The target was an HPr family phosphocarrier protein from Sediminispirochaeta.

Target sequence: MVERTAAIKNRAGIHVRPSGVIIGALNELPVDVRAESDGYEVELNSVMALLSLGLVAGDRVKLKIEGSEAQKYADQIVELFERRYDFPPKENTPQKE

Starting minibinder sequence: SESRLDILVDMFEEVKEKAKKILENLDDDKDDDDEDEKILRNALNVEDKKHVKRVFEINPDKKKDVVIDGFEDLIELVKDLAG

Structure prediction before any mutation:
Amino acid sequence: MVERTAAIKNRAGIHVRPSGVIIGALNELPVDVRAESDGYEVELNSVMALLSLGLVAGDRVKLKIEGSEAQKYADQIVELFERRYDFPPKENTPQKE
Amino acid sequence: SESRLDILVDMFEEVKEKAKKILENLDDDKDDDDEDEKILRNALNVEDKKHVKRVFEINPDKKKDVVIDGFEDLIELVKDLAG
Repeated sequence: MVERTAAIKNRAGIHVRPSGVIIGALNELPVDVRAESDGYEVELNSVMALLSLGLVAGDRVKLKIEGSEAQKYADQIVELFERRYDFPPKENTPQKE
Repeated sequence: SESRLDILVDMFEEVKEKAKKILENLDDDKDDDDEDEKILRNALNVEDKKHVKRVFEINPDKKKDVVIDGFEDLIELVKDLAG
């Protein structure tokens, strides 16, 4: 079992579309993932399970990753939660010249 | 308030009915790599009703609204797939 903490960076949080991407990606990996936020832990085996965590920008989620290759995929799984799904360049104006 | 929870339950039941129609229109030997279809199947598991009940247990009120907004978006996705 591998444990990681992810910080939610998507400005709109983990709504239906990011949830679908995350669950779809997890289903392709040989791992089982449980997530905990605000004292509520859920197995990430459905979009509704992920949505029930109510993850918003700035939240932290603790990820418990199980499987013989859990270490191999742990960083990838954290990146899925930290990814900005609705990230057009206009929001991150490092190019406001 | 008192009606917000009743609305959520009705929305969840409506999602189940619409997804059932979508699945009845699909051939059983249809491929299973359609990502929207996978979302529907995972969202409509009989045991997922406990996630709706979890909304009633969430405090503070801010988190409750976030979860409800997410479920509403799921219903809109189902409506889009139903055509």

All structures and binding effects described here were predicted by computation, and none was measured in a laboratory.

The first step, L44F, was predicted to improve binding. L44, in a binder loop, had made no lasting contact with the target, whereas the larger phenylalanine reached the target's M48. Binder A43 also gained a backbone hydrogen bond with M48, and binder L74 met target V47. An aromatic ring against a flexible, nonpolar methionine plausibly gave useful hydrophobic packing. This variant became the reference.

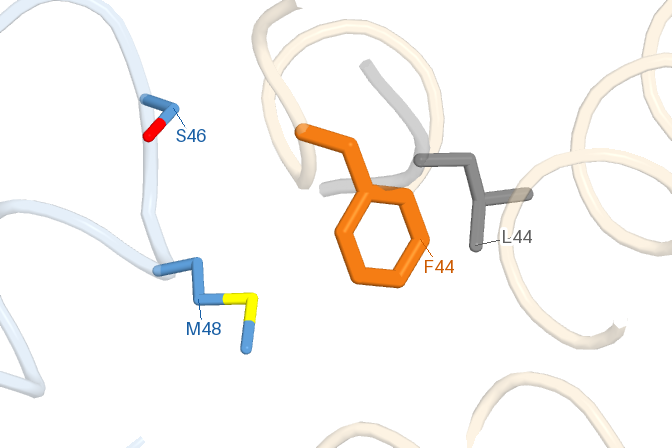
L44F beside target S46 and M48, with the old side chain in gray, the new one in orange and target residues in blue. In every panel, a dashed line is a polar contact in that particular model; only those that persist from model to model count as bonds in the text.

The triple mutation K63R/V66I/L74I, in the binder's fourth helix, ranked lower and was set aside. Arginine preserved the lysine's salt bridges to target D38 and D59 and its hydrogen bond to the G54 backbone, but not its packing against G54. I66 kept the valine's partners, while I74 retained target L51 and lost V16 and V47. Poorer hydrophobic coverage may explain the result, although no single mutation could be blamed.

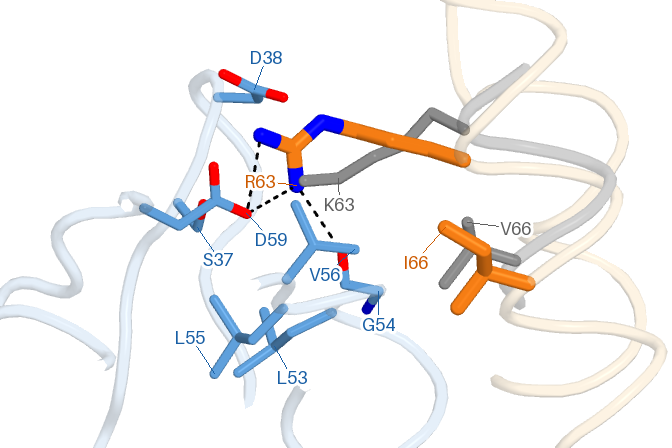
K63R and V66I, with target residues including D38, G54, V56 and D59.

Predicted affinity decreased with F71L. From the fourth helix, the phenylalanine had covered target M48, L51 and S52, but leucine reached only M48. Nonpolar character alone was apparently insufficient where a broad ring had spanned the patch, and F71 was kept.

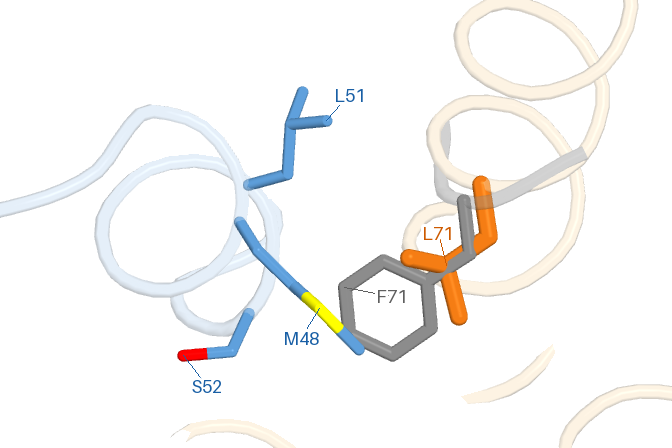
F71L with target M48, L51 and S52.

V52M, in the binder's third helix, was predicted to be neutral. Methionine rested against target M48, which valine had only grazed. The added contact brought no clear benefit, so the reference was unchanged.

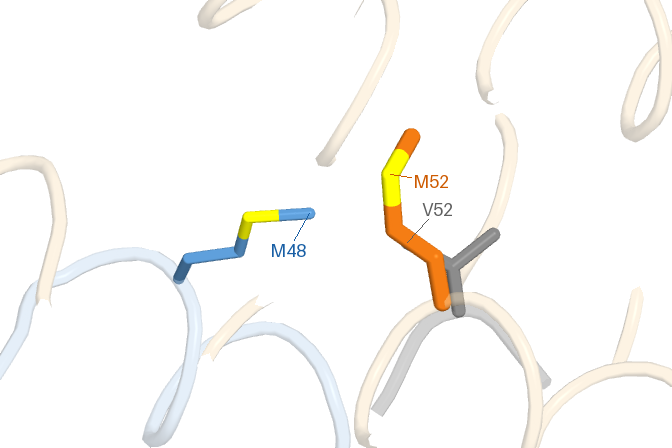
V52M next to target M48.

The next step, K63M, gave a poorer predicted binder. Methionine resembles lysine in length but has no charge, and it merely brushed target S52. The salt bridges to target D38 and D59 disappeared, along with the hydrogen bond to the G54 backbone. This acidic site seemed to call for a positive partner, and lysine stayed.

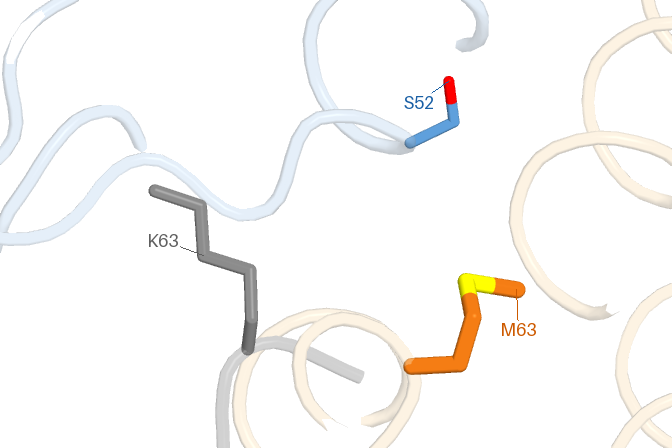
K63M near target S52, with the earlier binder superimposed on the new pose.

F71A was predicted to impair binding severely and was discarded. Like leucine before it, alanine kept contact with target M48 while losing L51 and S52. The heavier penalty for the smaller side chain suggested that the volume filled at this position mattered.

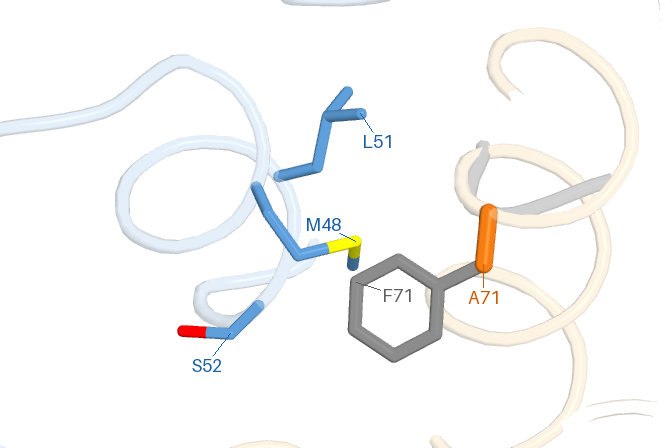
F71A with target M48, L51 and S52.

With A43F, predicted affinity fell steeply. A43, in the binder's second helix, had formed a backbone-to-backbone hydrogen bond with target M48, but the variant could not be placed reliably on the target. Such a bond requires the chains to approach closely, probably leaving too little room for a ring. Alanine was retained.

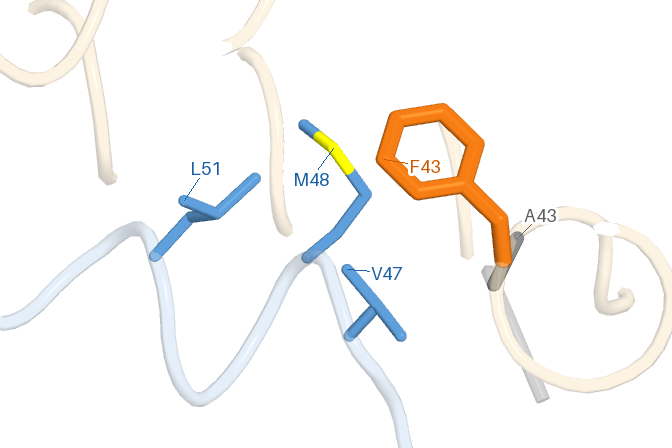
A43F with target V47, M48 and L51.

A43G/H51N/G70D also ranked far lower and was dropped. In the reference, A43 made its backbone bond, H51 lay against target V42 and A49, and G70 skimmed target V16 and L51. The variant's binding position was too uncertain to interpret. Glycine can loosen a helix, asparagine offers less surface than histidine, and aspartate suits nonpolar neighbors poorly, so any of the mutations could have contributed.

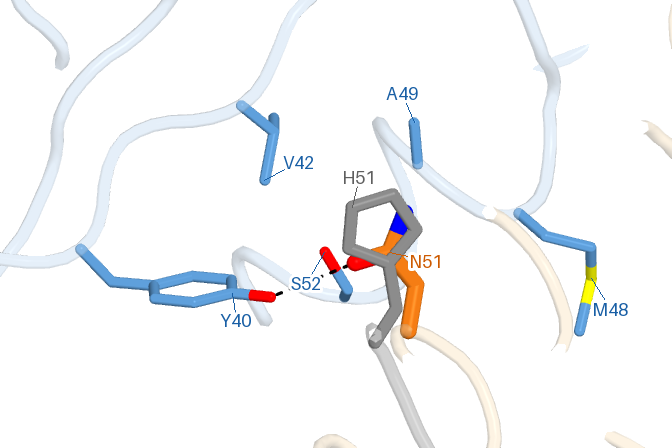
H51N with target Y40, V42, M48, A49 and S52.

The combination N45F/R54L/L74V was predicted to be strongly deleterious. Binder N45 had touched the target's own N45, R54 had leaned on target Y40, and L74 had covered target V16, V47 and L51. No dependable arrangement of the complex emerged, so the contacts could not identify the cause. The reference was kept.

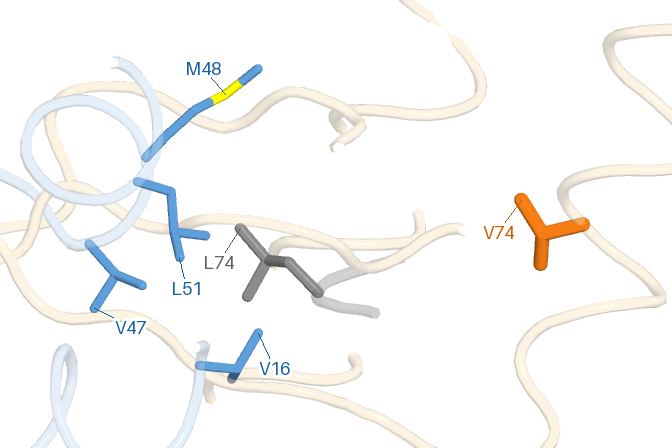
L74V with target V16, V47, M48 and L51, the variant being overlaid on the earlier design's pose.

N45A ranked about level with the reference and was not adopted. In this binder loop, alanine only lightly touched target N45 and S46. Meanwhile, target Y40 lost its contact with binder R54 and gained backbone hydrogen bonds from binder E57 and I58. The asparagine side chain appeared dispensable.

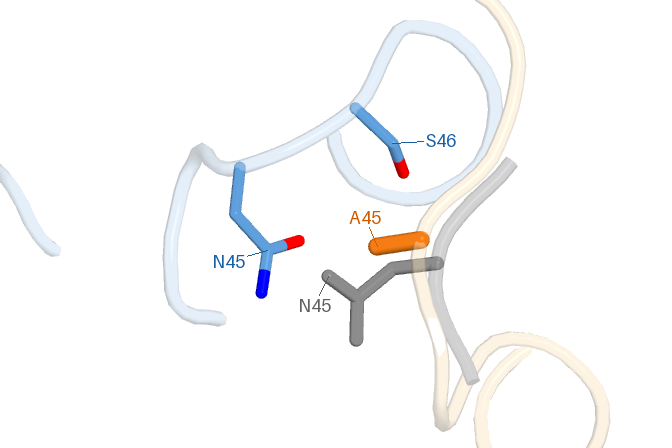
N45A beside target N45 and S46.

E72S/I75L/G83N ranked higher and became the new reference. None of these positions, two in the fourth helix and one at the C-terminus, touched the target consistently before or after. Elsewhere, binder V15, V52 and V55 gained contacts with target M48, S52 and Y40, respectively, while F44 and D48 left M48 and H51 left A49. A subtle resettling of the binder was possible, but the contacts neither explained the gain nor singled out a mutation.

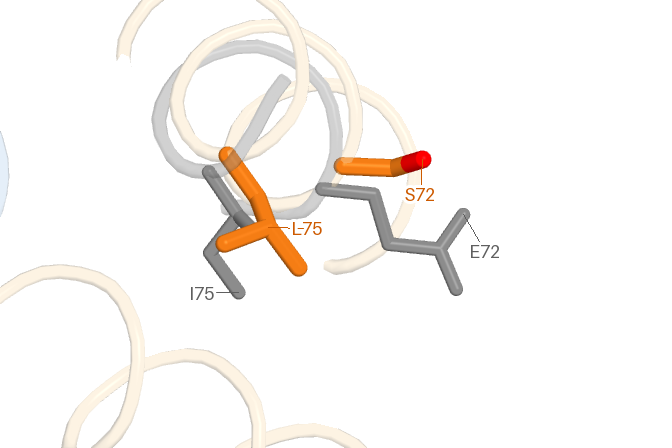
E72S and I75L, with no target residue near enough to be shown.

H51W, in the third helix, increased predicted affinity. Histidine had by now been hydrogen-bonding to target Y40, whereas tryptophan spread across target M48, A49 and S52. Binder F44 returned to M48, V55 met S52, and E47 replaced D48 as the hydrogen-bond partner of target S46, although V15 and V52 lost their recent contacts. The broad indole ring probably repaid the lost bond by covering a largely nonpolar surface. The mutation was carried forward into the reference.

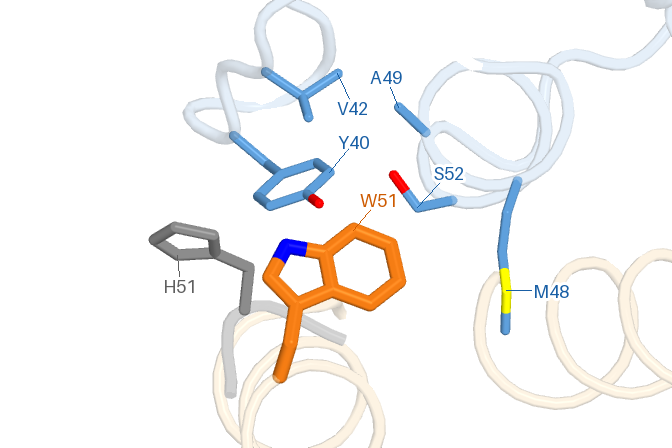
H51W with target Y40, V42, M48, A49 and S52, the earlier binder being superimposed on the new pose.

N42M/V52M/V55I produced a much poorer predicted binder and was rejected. In the second helix, M42 kept the contact with target I23 and the backbone bond to V47, and it reached G24, but it lost the asparagine's hydrogen bond to N27. Neither M52 nor I55 stayed against the target. Binder I39, E47 and N59 also lost interactions, leaving several possible causes.

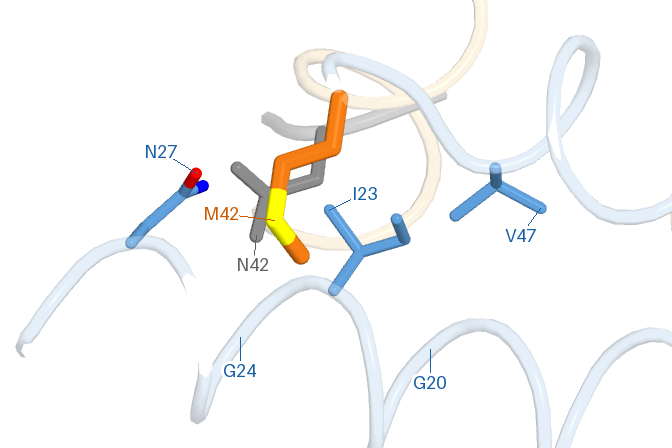
N42M with target G20, I23, G24, N27 and V47.

Tested alone, V55I again ranked far below the reference. This third-helix isoleucine kept the valine's contact with target S52 and added Y40, and binder W51 gained target V42. However, binder F44 separated from M48 and E47 lost its bond to S46. One extra methylene group may have shifted the binder enough to disturb distant contacts. Valine was kept, and this mutation could have accounted for the preceding result by itself.

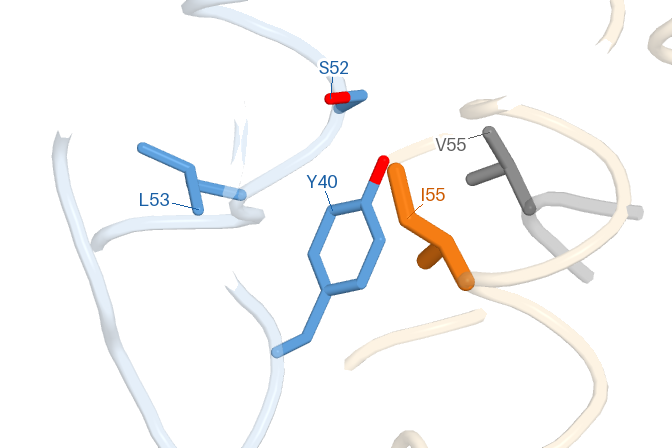
V55I with target Y40, S52 and L53.

D33E/N42M/V52M sharply decreased predicted affinity and was not retained. Loop position 33 lay away from the target with either acid, and M52 lacked the valine's faint contact with target M48. M42 lay along target G20, I23 and G24 and kept its backbone bond, but again gave up the hydrogen bond to N27. Because V52M had been neutral in an earlier background, the loss of asparagine was a reasonable suspect, though N42M was never tested alone.

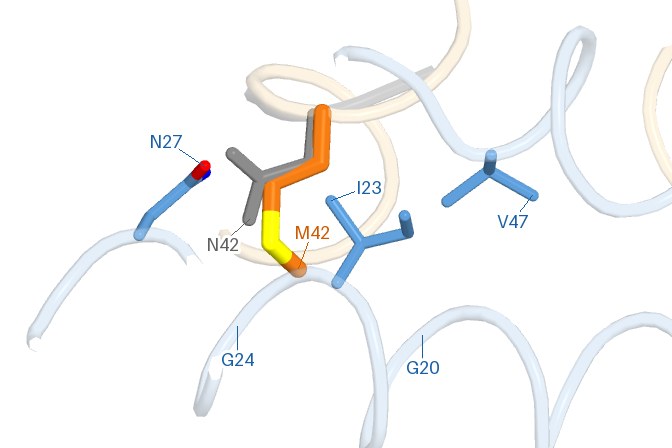
N42M, in the D33E/N42M/V52M variant, with target G20, I23, G24, N27 and V47.

N59F was predicted to be highly deleterious. The loop asparagine had hydrogen-bonded to the backbone of target S52, whereas phenylalanine settled against Y40 and L53. Binder D48 regained S46 and M48 as E47 lost its bond to S46. The new nonpolar contacts apparently could not replace a well-placed polar one, so N59 remained.

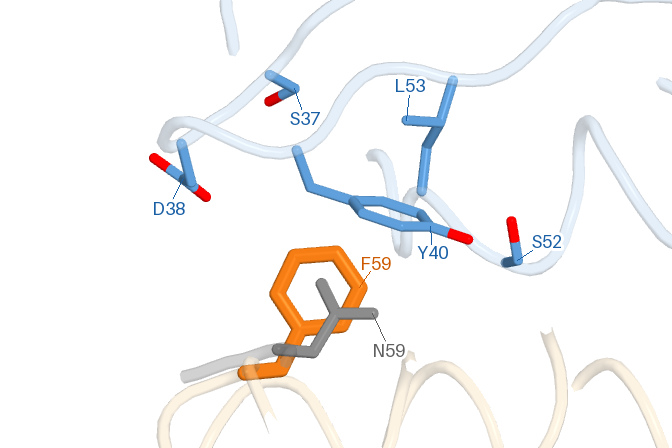
N59F with target S37, D38, Y40, S52 and L53.

The step E47H/W51F/N59Q ranked lower, leaving the reference in place. H47 lost the loop glutamate's hydrogen bond to target S46 and its contact with M48. F51 touched target V42 instead of M48, A49 and S52. Q59 preserved the bond to the S52 backbone and added Y40, but binder K63 lost its links to D38 and the L53 backbone. The penalty could not be divided among these changes.

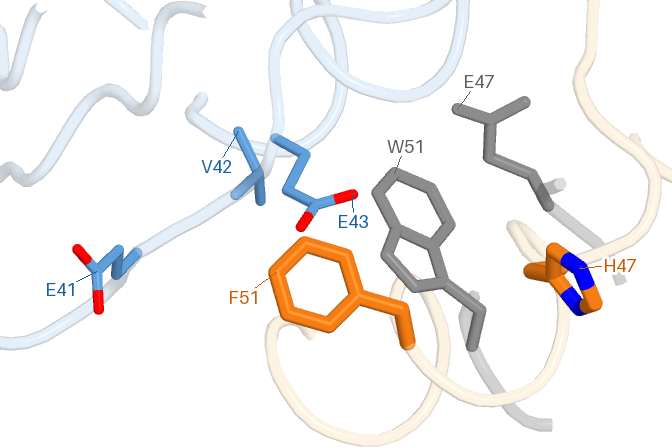
W51F and E47H with target E41, V42 and E43, the earlier binder being superimposed on the new pose.

K63S/V67E/L74Q was predicted to impair binding greatly and was discarded. K63 had paired with target D38 and D59, V67 had rested on S52, and L74 had covered V16, V47, M48 and L51. None of the replacements held onto the target, and the binder adopted a different pose. Removing a positive charge and two hydrophobic side chains together probably deprived the fourth helix of its grip.

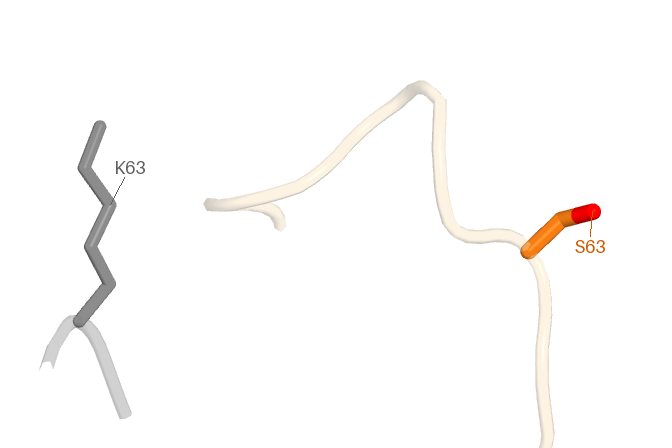
K63S, with the earlier binder superimposed on the new pose and no target residue near enough to be shown.

A43M/D73Y/L74M ranked far lower and was likewise set aside. It altered the alanine bonded to the backbone of target M48, an aspartate at the edge of target V16, and the leucine covering the neighboring nonpolar patch. The modelled complex was too uncertain to reveal new contacts. Crowding at position 43 would agree with A43F, but the other mutations may also have mattered.

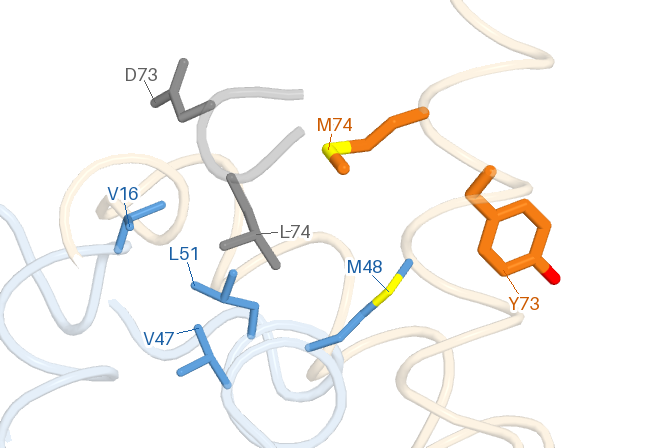
L74M and D73Y with target V16, V47, M48 and L51, the variant being overlaid on the earlier design's pose.

The best design overall therefore carried L44F/H51W/E72S/I75L/G83N. It ranked far higher than the starting design, and its interface was predicted with confidence.

Final sequence: SESRLDILVDMFEEVKEKAKKILENLDDDKDDDDEDEKILRNAFNVEDKKWVKRVFEINPDKKKDVVIDGFSDLLELVKDLAN

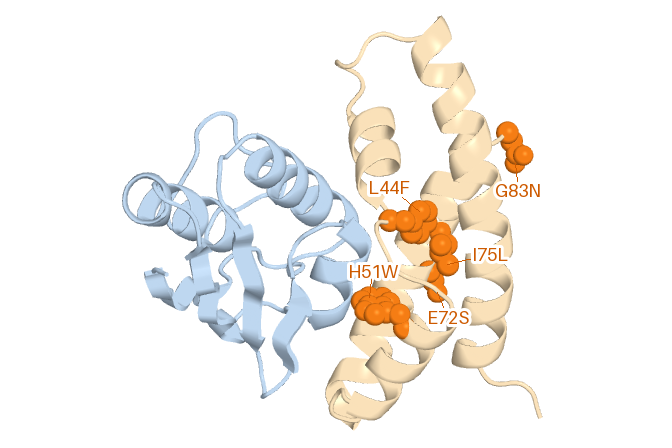
The whole final complex, with the target in pale blue, the binder in pale orange and side chains that differ from the start as orange spheres.

Taken together, the predictions favored broad hydrophobic coverage of target M48 and its neighbors V16, V47, A49, L51 and S52. Single mutations supported aromatic side chains at binder positions 44, 51 and 71, namely phenylalanine, tryptophan and phenylalanine. F12, I39, V67 and L74 completed this surface, although the preference for leucine at 74 rested only on combined mutations. Close by, the predictions favored alanine at 43, where the backbones met, and valine at 55.

Around that center, they favored specific polar partners: a positive side chain, lysine, at binder position 63 for target D38 and D59, and asparagine at 59 for the backbone of target S52. Less directly supported were binder N42 for target N27 and E47 for target S46, while the salt bridge from binder D36 to target R17 went untested. The changes to avoid were shrinking F71, enlarging A43 or V55, and replacing the charge or hydrogen bond at 63 or 59 with a nonpolar side chain.